The target is a winged helix DNA-binding protein from Clostridium botulinum, or possibly one domain of it. The site is a mostly helical surface rich in charged side chains, with loops alongside, and the binder is an antibody Fv.

Target sequence: MESHIFLKDIAKGLNNISWDILSMLKANEKLSYGNIKDKLNISQNKVSKELARLEGALLIDSKRDEVDARVYVFTLTENGFKILDNK

Starting heavy and light chains: VH: QVQLVESGGGVVQPGRSLRLSCAASGFTFSSYRMHWVRQAPGKGLEWVAIIMSDGSYKYYADSVKGRFTISRDNSKNTLHLQMNSLRAEDTAIYYCARRPEPRGGVTSGLALGVWGQGTTVTVSS VL: QSVLTQPPSVSEAPRQRVTISCSGSSSTIGLGFVNWYQQFPGKAPKLLIYYDRRASSGVSDRFSGSKSGTSASLAISGLQSEDEAYYYCAAVDVYSFNYVFGGGTKLTVL

Co-folded model of the target and the binder:
Amino acid sequence: MESHIFLKDIAKGLNNISWDILSMLKANEKLSYGNIKDKLNISQNKVSKELARLEGALLIDSKRDEVDARVYVFTLTENGFKILDNK
Amino acid sequence: QVQLVESGGGVVQPGRSLRLSCAASGFTFSSYRMHWVRQAPGKGLEWVAIIMSDGSYKYYADSVKGRFTISRDNSKNTLHLQMNSLRAEDTAIYYCARRPEPRGGVTSGLALGVWGQGTTVTVSS
Amino acid sequence: QSVLTQPPSVSEAPRQRVTISCSGSSSTIGLGFVNWYQQFPGKAPKLLIYYDRRASSGVSDRFSGSKSGTSASLAISGLQSEDEAYYYCAAVDVYSFNYVFGGGTKLTVL
């Protein structure tokens, strides 16, 4: 059974860090945790929590990188594209 | 070998239309976002448009919105740019381009590692 | 629209080091990733540096990129006459999703 997402309600819960991460992923196709952390200049705990929240909201996915499987990369989902384009 | 070849440039009057094509070979075309970039004579580079790998989303520079349409045919490995209502300031060499191969846990984002040789569009009376 | 500002020209003697600056904003260089292109007259651009610092395939280690805040630099060490070209920085504006090129810098090797 698929979960249903009301993108307008999800968008109301997103903060500036959320929007910055989504925008970076739209622009760069995929980014590692380190790539994202280096740009945001905030604590590691905040970055990790925000990434988990966005993944739980089905706005981003994570997977092992095809080139370097020791590294996890994040990508934007279709809903992630939609929420950015409707912002 | 990875190759991009543009065609369809020419000399046209203002207000007319042209359609550019970019033939891709040597890579899995359907896996790559594709770009058009132009360069007016004696000027710098200007990004024109991007299309997602499956064609689902298209984005344009403000200077061409509403006049230009980017499209792709993944079955024929071709990228297109329909240019309507052409203006003198659209005079340029038009390049198609794509990102380099990903390395070390990241893609190149909107970096453009593979370029065609360009096709020239001249808009004049 | 967002702007990336480069000096129109720089020059330096052979075997020396030159830097080319690129000034942007938080939405371009700050949050985005800077790419650098080399262009010879009559040729398509060539990607030198992407992702702020990563050299493109086949690019000499004489070329390096760096960035601080909303500014970026391309450094070319051991300058050679073959390095005479135009150099462009570029970044995406992550808020508008526009790819922005700097105005270009002509490098002259004296």

All structures here are computed, and so is every verdict on whether binding rises, falls or stays put; nothing is measured. Residues are numbered sequentially along each chain, without an antibody numbering scheme. Each step modifies the parent, meaning the best design so far.

The first step combines heavy-chain L110W with light-chain G32Y, Y95H and F97D. It would seem that these swaps leave predicted affinity far lower. In the parent, heavy-chain L110 grazes target A27. Light-chain G32 makes a backbone hydrogen bond to target K39, Y95 hydrogen-bonds to target D20, and F97 rests on target K26 and A27. The variant has no reliable pose. Added bulk or the loss of an aromatic face could be responsible, but no swap can be singled out.

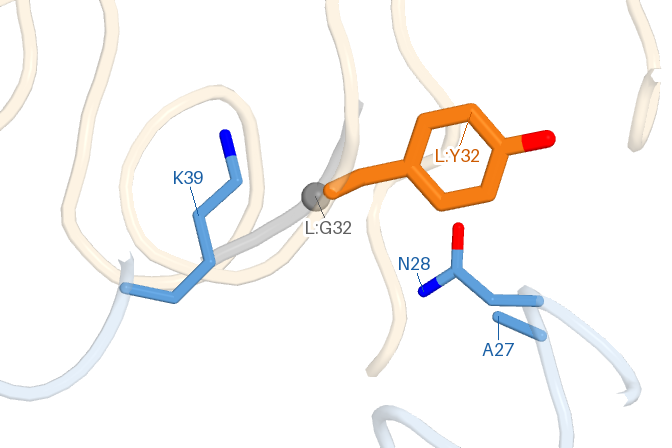
Light-chain G32Y near target A27, N28 and K39, with the old side chain gray, the new one orange and target residues blue. In every panel, a dashed line is a polar contact in that particular model; the description keeps to bonds found in a majority of the models.

Light-chain V94T, in CDR-L3, appears to impair predicted binding. Valine sits against target S23, while threonine only brushes it, and neighboring light-chain Y95 loses its hydrogen bond to target D20. The two side chains have nearly the same shape, so trading a methyl for a hydroxyl is the likely problem.

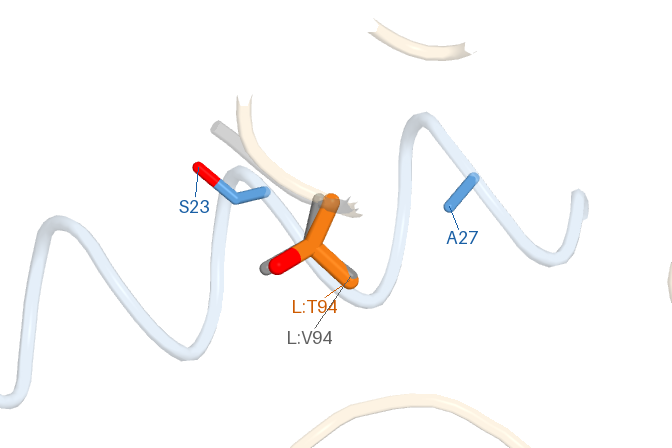
Light-chain V94T with target S23 and A27.

Modelled binding after light-chain V94I remains comparable. Isoleucine keeps the packing against target S23, which fits a preference for a nonpolar, branched side chain here. The extra carbon brings no evident benefit, and valine stays.

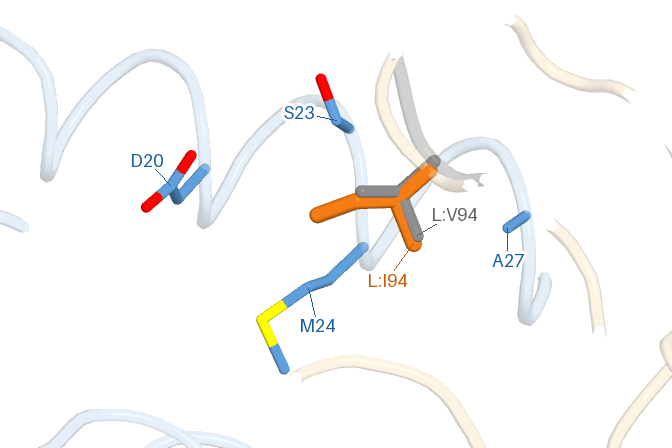
Light-chain V94I with target D20, S23, M24 and A27.

With heavy-chain P102H, predicted binding holds steady. This CDR-H3 proline just reaches target V67. Histidine lies against target K30 and V67 and hydrogen-bonds to K30 and D65, yet the swap is not kept. New bonds on an exposed loop may only repay the cost of displacing water.

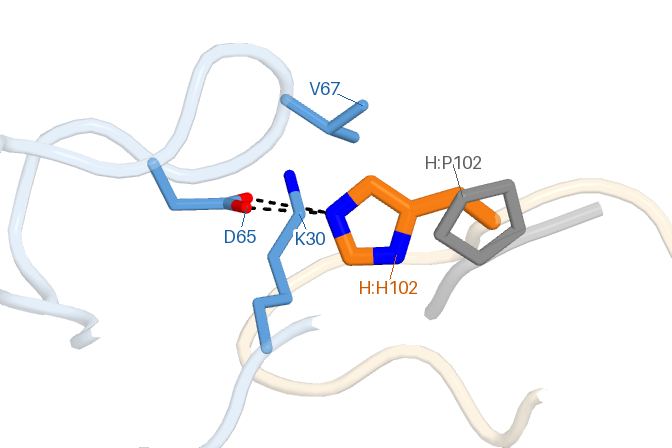
Heavy-chain P102H with target K30, D65 and V67.

After light-chain V94I and Y99F together, the binder is expected to hold the target about as tightly as the parent does. Isoleucine again meets target S23, and neither ring at light-chain position 99 makes a lasting contact. That hydroxyl looks dispensable, and the parent is unchanged.

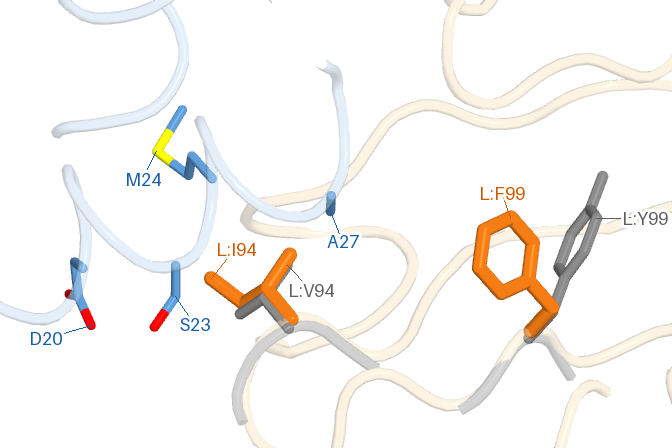
The light-chain V94I and Y99F variant, with target D20, S23, M24 and A27.

It would seem that heavy-chain G109N lowers predicted affinity. The CDR-H3 glycine skims target A27, N28 and E29. Asparagine packs against E29 and hydrogen-bonds to it, but over in CDR-H2, heavy-chain M52 loses target F81 and Y59 loses target D85. The local gain apparently disturbs how the rest of the heavy chain sits.

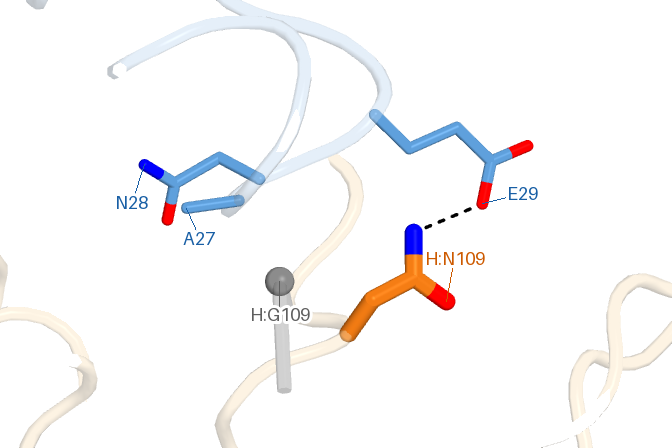
Heavy-chain G109N with target A27, N28 and E29.

Heavy-chain G109Q also appears to weaken binding in the model. The glutamine forms a backbone-to-backbone hydrogen bond with target N28, while heavy-chain Y59 again loses its packing on target D85. Both amides come with losses elsewhere, suggesting that this spot needs glycine's small size or flexibility.

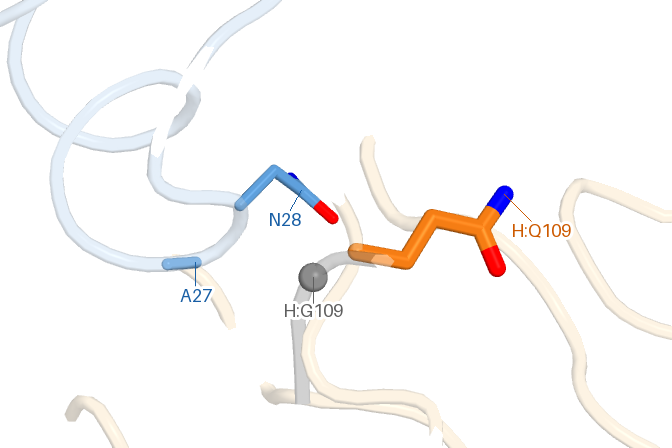
Heavy-chain G109Q with target A27 and N28.

Predicted binding after heavy-chain Y59A, P102A and V106L plus light-chain V94M deteriorates sharply. No dependable pose emerges. In the parent, heavy-chain Y59 lies on target K26 and D85 and hydrogen-bonds to the latter, which alanine cannot do. Heavy-chain P102 and V106 touch the target only lightly, and light-chain V94 packs against target S23. Losing the tyrosine is a plausible cause, though it is not tested alone.

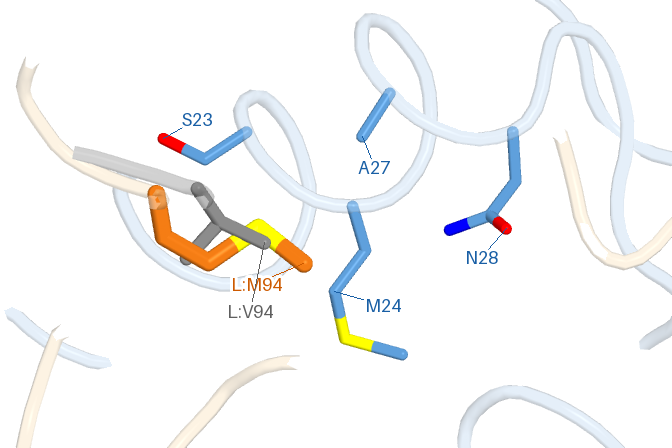
Light-chain V94M with target S23, M24, A27 and N28.

With light-chain L31H, computed binding weakens. The CDR-L1 leucine packs against target D20, whereas histidine makes only glancing contact with target D20, M24 and K39. Light-chain V94 also comes away from target S23. A rigid ring may fit this space less well than an aliphatic side chain.

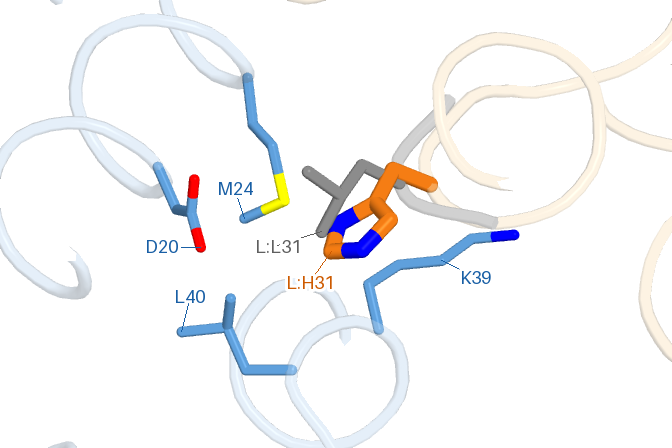
Light-chain L31H with target D20, M24, K39 and L40.

After heavy-chain R99K, the binder is predicted to grip the target more tightly than the parent does. Both arginine and lysine form a salt bridge from CDR-H3 to target E29, so the contacts don't explain the gain. The slimmer lysine may simply be easier to accommodate. This variant becomes the parent.

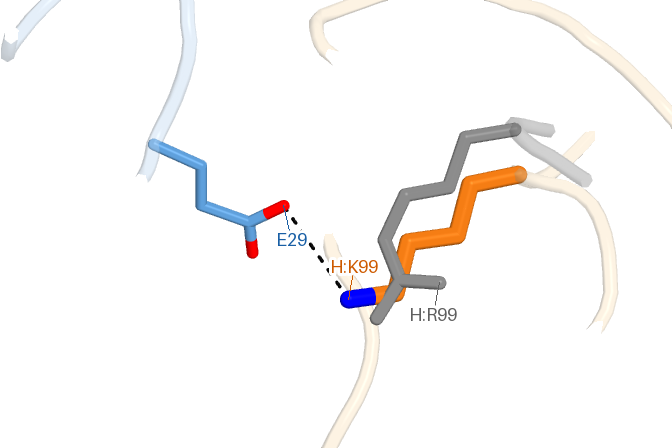
Heavy-chain R99K with target E29.

It would seem that heavy-chain R33L and Y57I with light-chain L31F and F97W leave predicted affinity much lower. The variant cannot be placed with confidence. In the parent, heavy-chain R33 forms a salt bridge with target E29 and a hydrogen bond to the backbone of target K26, neither possible for a leucine side chain. Heavy-chain Y57 covers target F81 and D85, while light-chain L31 now lies on target M24 and K39, and F97 on target K26 and A27. With all these contacts altered at once, the blame cannot be divided.

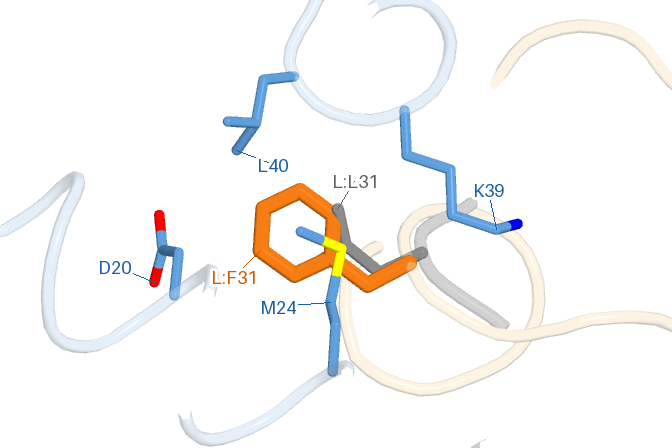
Light-chain L31F with target D20, M24, K39 and L40.

Pairing heavy-chain G105S with G109N appears to impair modelled binding severely. Serine turns a faint contact into packing on target D65 and V71, and asparagine again bonds to target E29. Heavy-chain L110 and light-chain L31 gain packing too, but heavy-chain T107 loses its hydrogen bonds to the backbone of target N28 and K30. Replacing both glycines may reshape CDR-H3, and G109N was already unfavorable alone on the earlier parent.

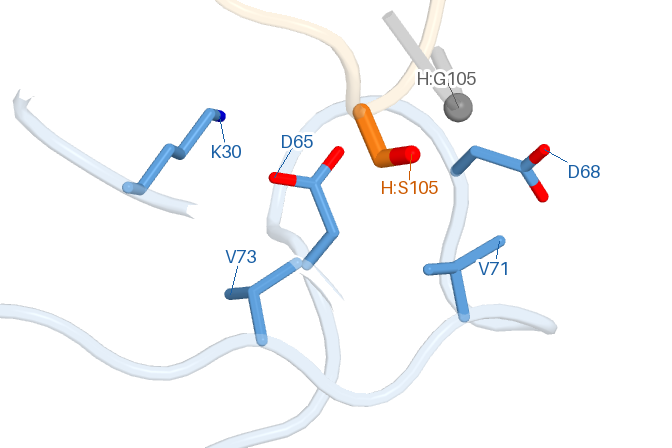
Heavy-chain G105S with target K30, D65, D68, V71 and V73.

Computed binding after light-chain L31K and S56Q improves. Lysine keeps leucine's packing on target M24 and makes backbone hydrogen bonds to target N28 and K39, while light-chain Y95 settles against target D20. Light-chain position 56, in CDR-L2, has no steady contact before or after. That points to the lysine, whose flexible chain and positive tip could suit a spot beside M24 and D20, though it is not tested separately. Both swaps carry forward.

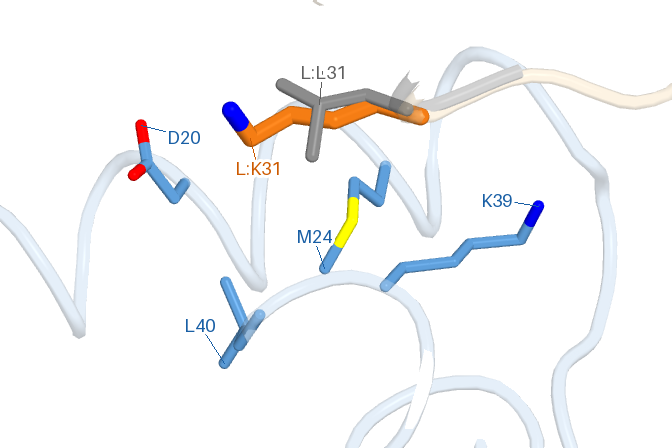
Light-chain L31K with target D20, M24, K39 and L40.

With heavy-chain M52Y, R103F, G105S and L110S, predicted binding strengthens. Y52 keeps methionine's contact with target F81, adds packing on target K26 and hydrogen-bonds to its backbone. S110 hydrogen-bonds to target N28, where leucine only grazed target A27. F103 gives up arginine's faint touch on target V67, and S105, like the glycine, barely reaches the loop around target D65.

Elsewhere in the heavy chain, R33 gains a bond to the target K26 backbone, Y57 picks up K26 and takes over the hydrogen bond to target D85 from Y59, and T107 loses its bond to target N28. The tyrosine and S110 offer the clearest chemical explanation, but the credit belongs to the set, which becomes the parent.

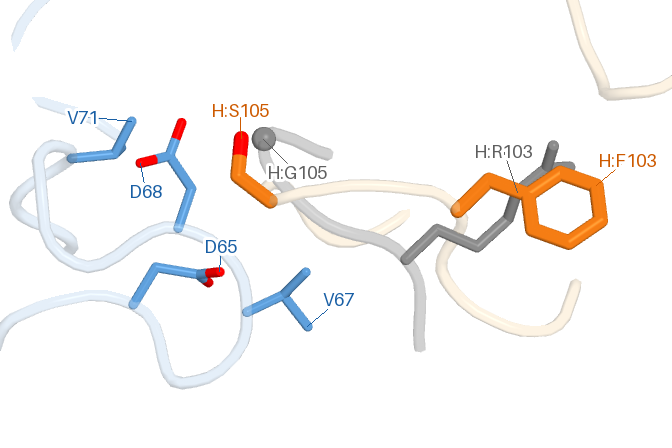
Heavy-chain G105S and R103F with target D65, V67, D68 and V71.

After heavy-chain P102G, the binder should hold on about as tightly as the parent, according to the model. Neither residue has a steady target contact. Since histidine was also neutral, this position seems tolerant. Proline stays.

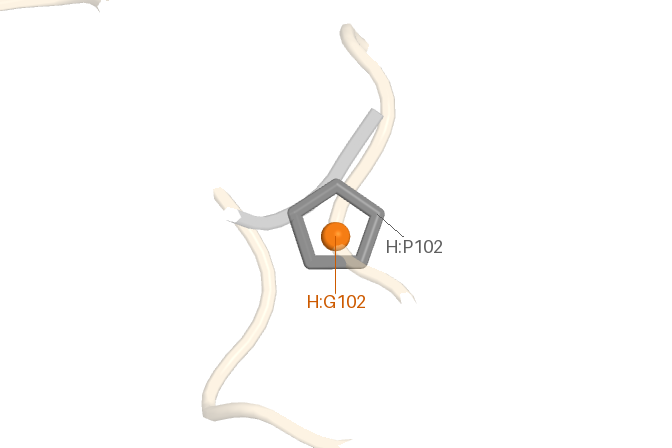
Heavy-chain P102G, with no target residue near enough to draw.

It would seem that light-chain G30E with V94I leaves predicted affinity lower. Glutamate, like glycine, hardly touches target K39. Light-chain V94 now packs on target M24 and A27, and isoleucine meets target S23 instead. Heavy-chain Y52 and Y57 lose their packing on target K26, and the hydrogen bond to target D85 passes from Y57 back to Y59. Light-chain Y51 gains contact with target N35, evidently without making up the difference.

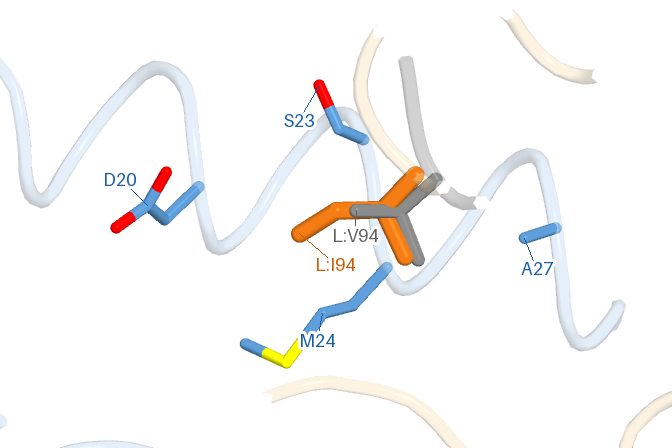
Light-chain V94I with target D20, S23, M24 and A27.

Light-chain G30E alone appears to impair predicted binding heavily. The CDR-L1 glutamate forms no salt bridge with target K39. Heavy-chain Y59 and light-chain Y51 gain contacts, but heavy-chain R33 and Y52 both lose their bonds to the target K26 backbone, and Y52 its packing there. A changed loop shape or the added charge may shift the whole binder. The glutamate is thus the likely culprit in the previous step, although why isoleucine softens the loss is unclear.

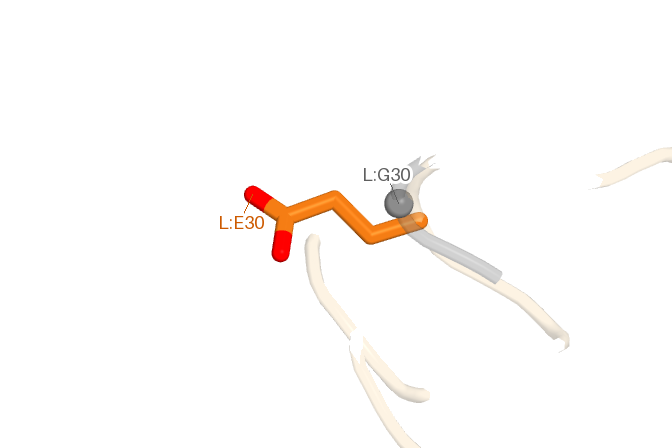
Light-chain G30E, with no target residue close enough to show.

Modelled binding after heavy-chain Y52D and S110Q with light-chain D52L and V92Y deteriorates greatly. No trustworthy pose remains. The swaps remove the heavy-chain ring on target K26 and F81, lengthen the heavy-chain residue that bonds to target N28, and put a large ring where light-chain V92 meets target A27. Leucine relieves the like-charge pairing of light-chain D52 with target D38, but sacrifices its salt bridge to target K39. Any of these could contribute.

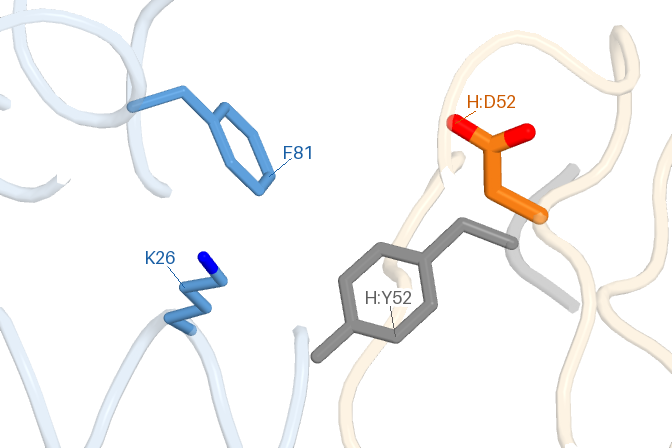
Heavy-chain Y52D with target K26 and F81, the variant overlaid on the earlier design's pose.

The best design overall carries heavy-chain M52Y, R99K, R103F, G105S and L110S with light-chain L31K and S56Q. It is predicted to bind far better than the start, with a confidently modelled interface in which light-chain K31 forms a salt bridge to target D20.

Final sequences: VH: QVQLVESGGGVVQPGRSLRLSCAASGFTFSSYRMHWVRQAPGKGLEWVAIIYSDGSYKYYADSVKGRFTISRDNSKNTLHLQMNSLRAEDTAIYYCARKPEPFGSVTSGSALGVWGQGTTVTVSS VL: QSVLTQPPSVSEAPRQRVTISCSGSSSTIGKGFVNWYQQFPGKAPKLLIYYDRRAQSGVSDRFSGSKSGTSASLAISGLQSEDEAYYYCAAVDVYSFNYVFGGGTKLTVL

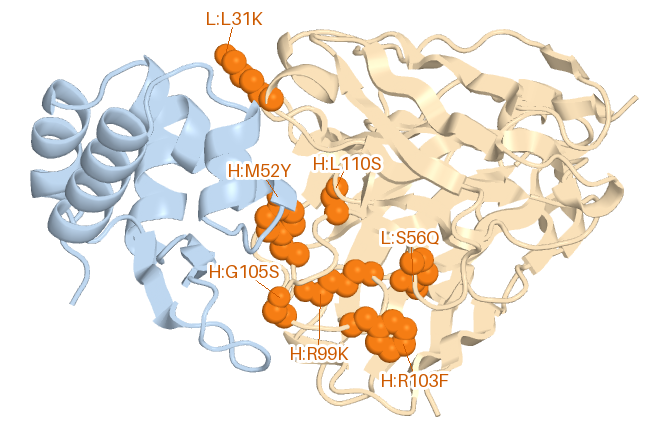
The whole final complex, with the target pale blue, the binder pale orange and side chains that differ from the start as orange spheres.

For this target, the predictions favor positive charges at heavy-chain 33 and 99 facing target E29, with lysine preferred at 99. They favor tyrosines at heavy-chain 52, 57 and 59 around target K26, F81 and D85, and a small hydrogen-bonding residue at heavy-chain 110 for target N28, though these choices were only tested in combinations.

On the light chain, the favored design presents K31 and Y95 to target D20, and nonpolar V92, V94 and F97 to the helix face around target A27. Light-chain F33 spreads from target M24 to K39, while light-chain D52 and R53 pair with target K39 and D38 respectively.

The predictions argue against replacing glycine with an amide side chain at heavy-chain 109 or with glutamate at light-chain 30, and against threonine at light-chain 94 or histidine at light-chain 31. They give little reason to add contacts at heavy-chain 102, and they favor new contacts that leave the hold on target K26, F81 and D85 intact.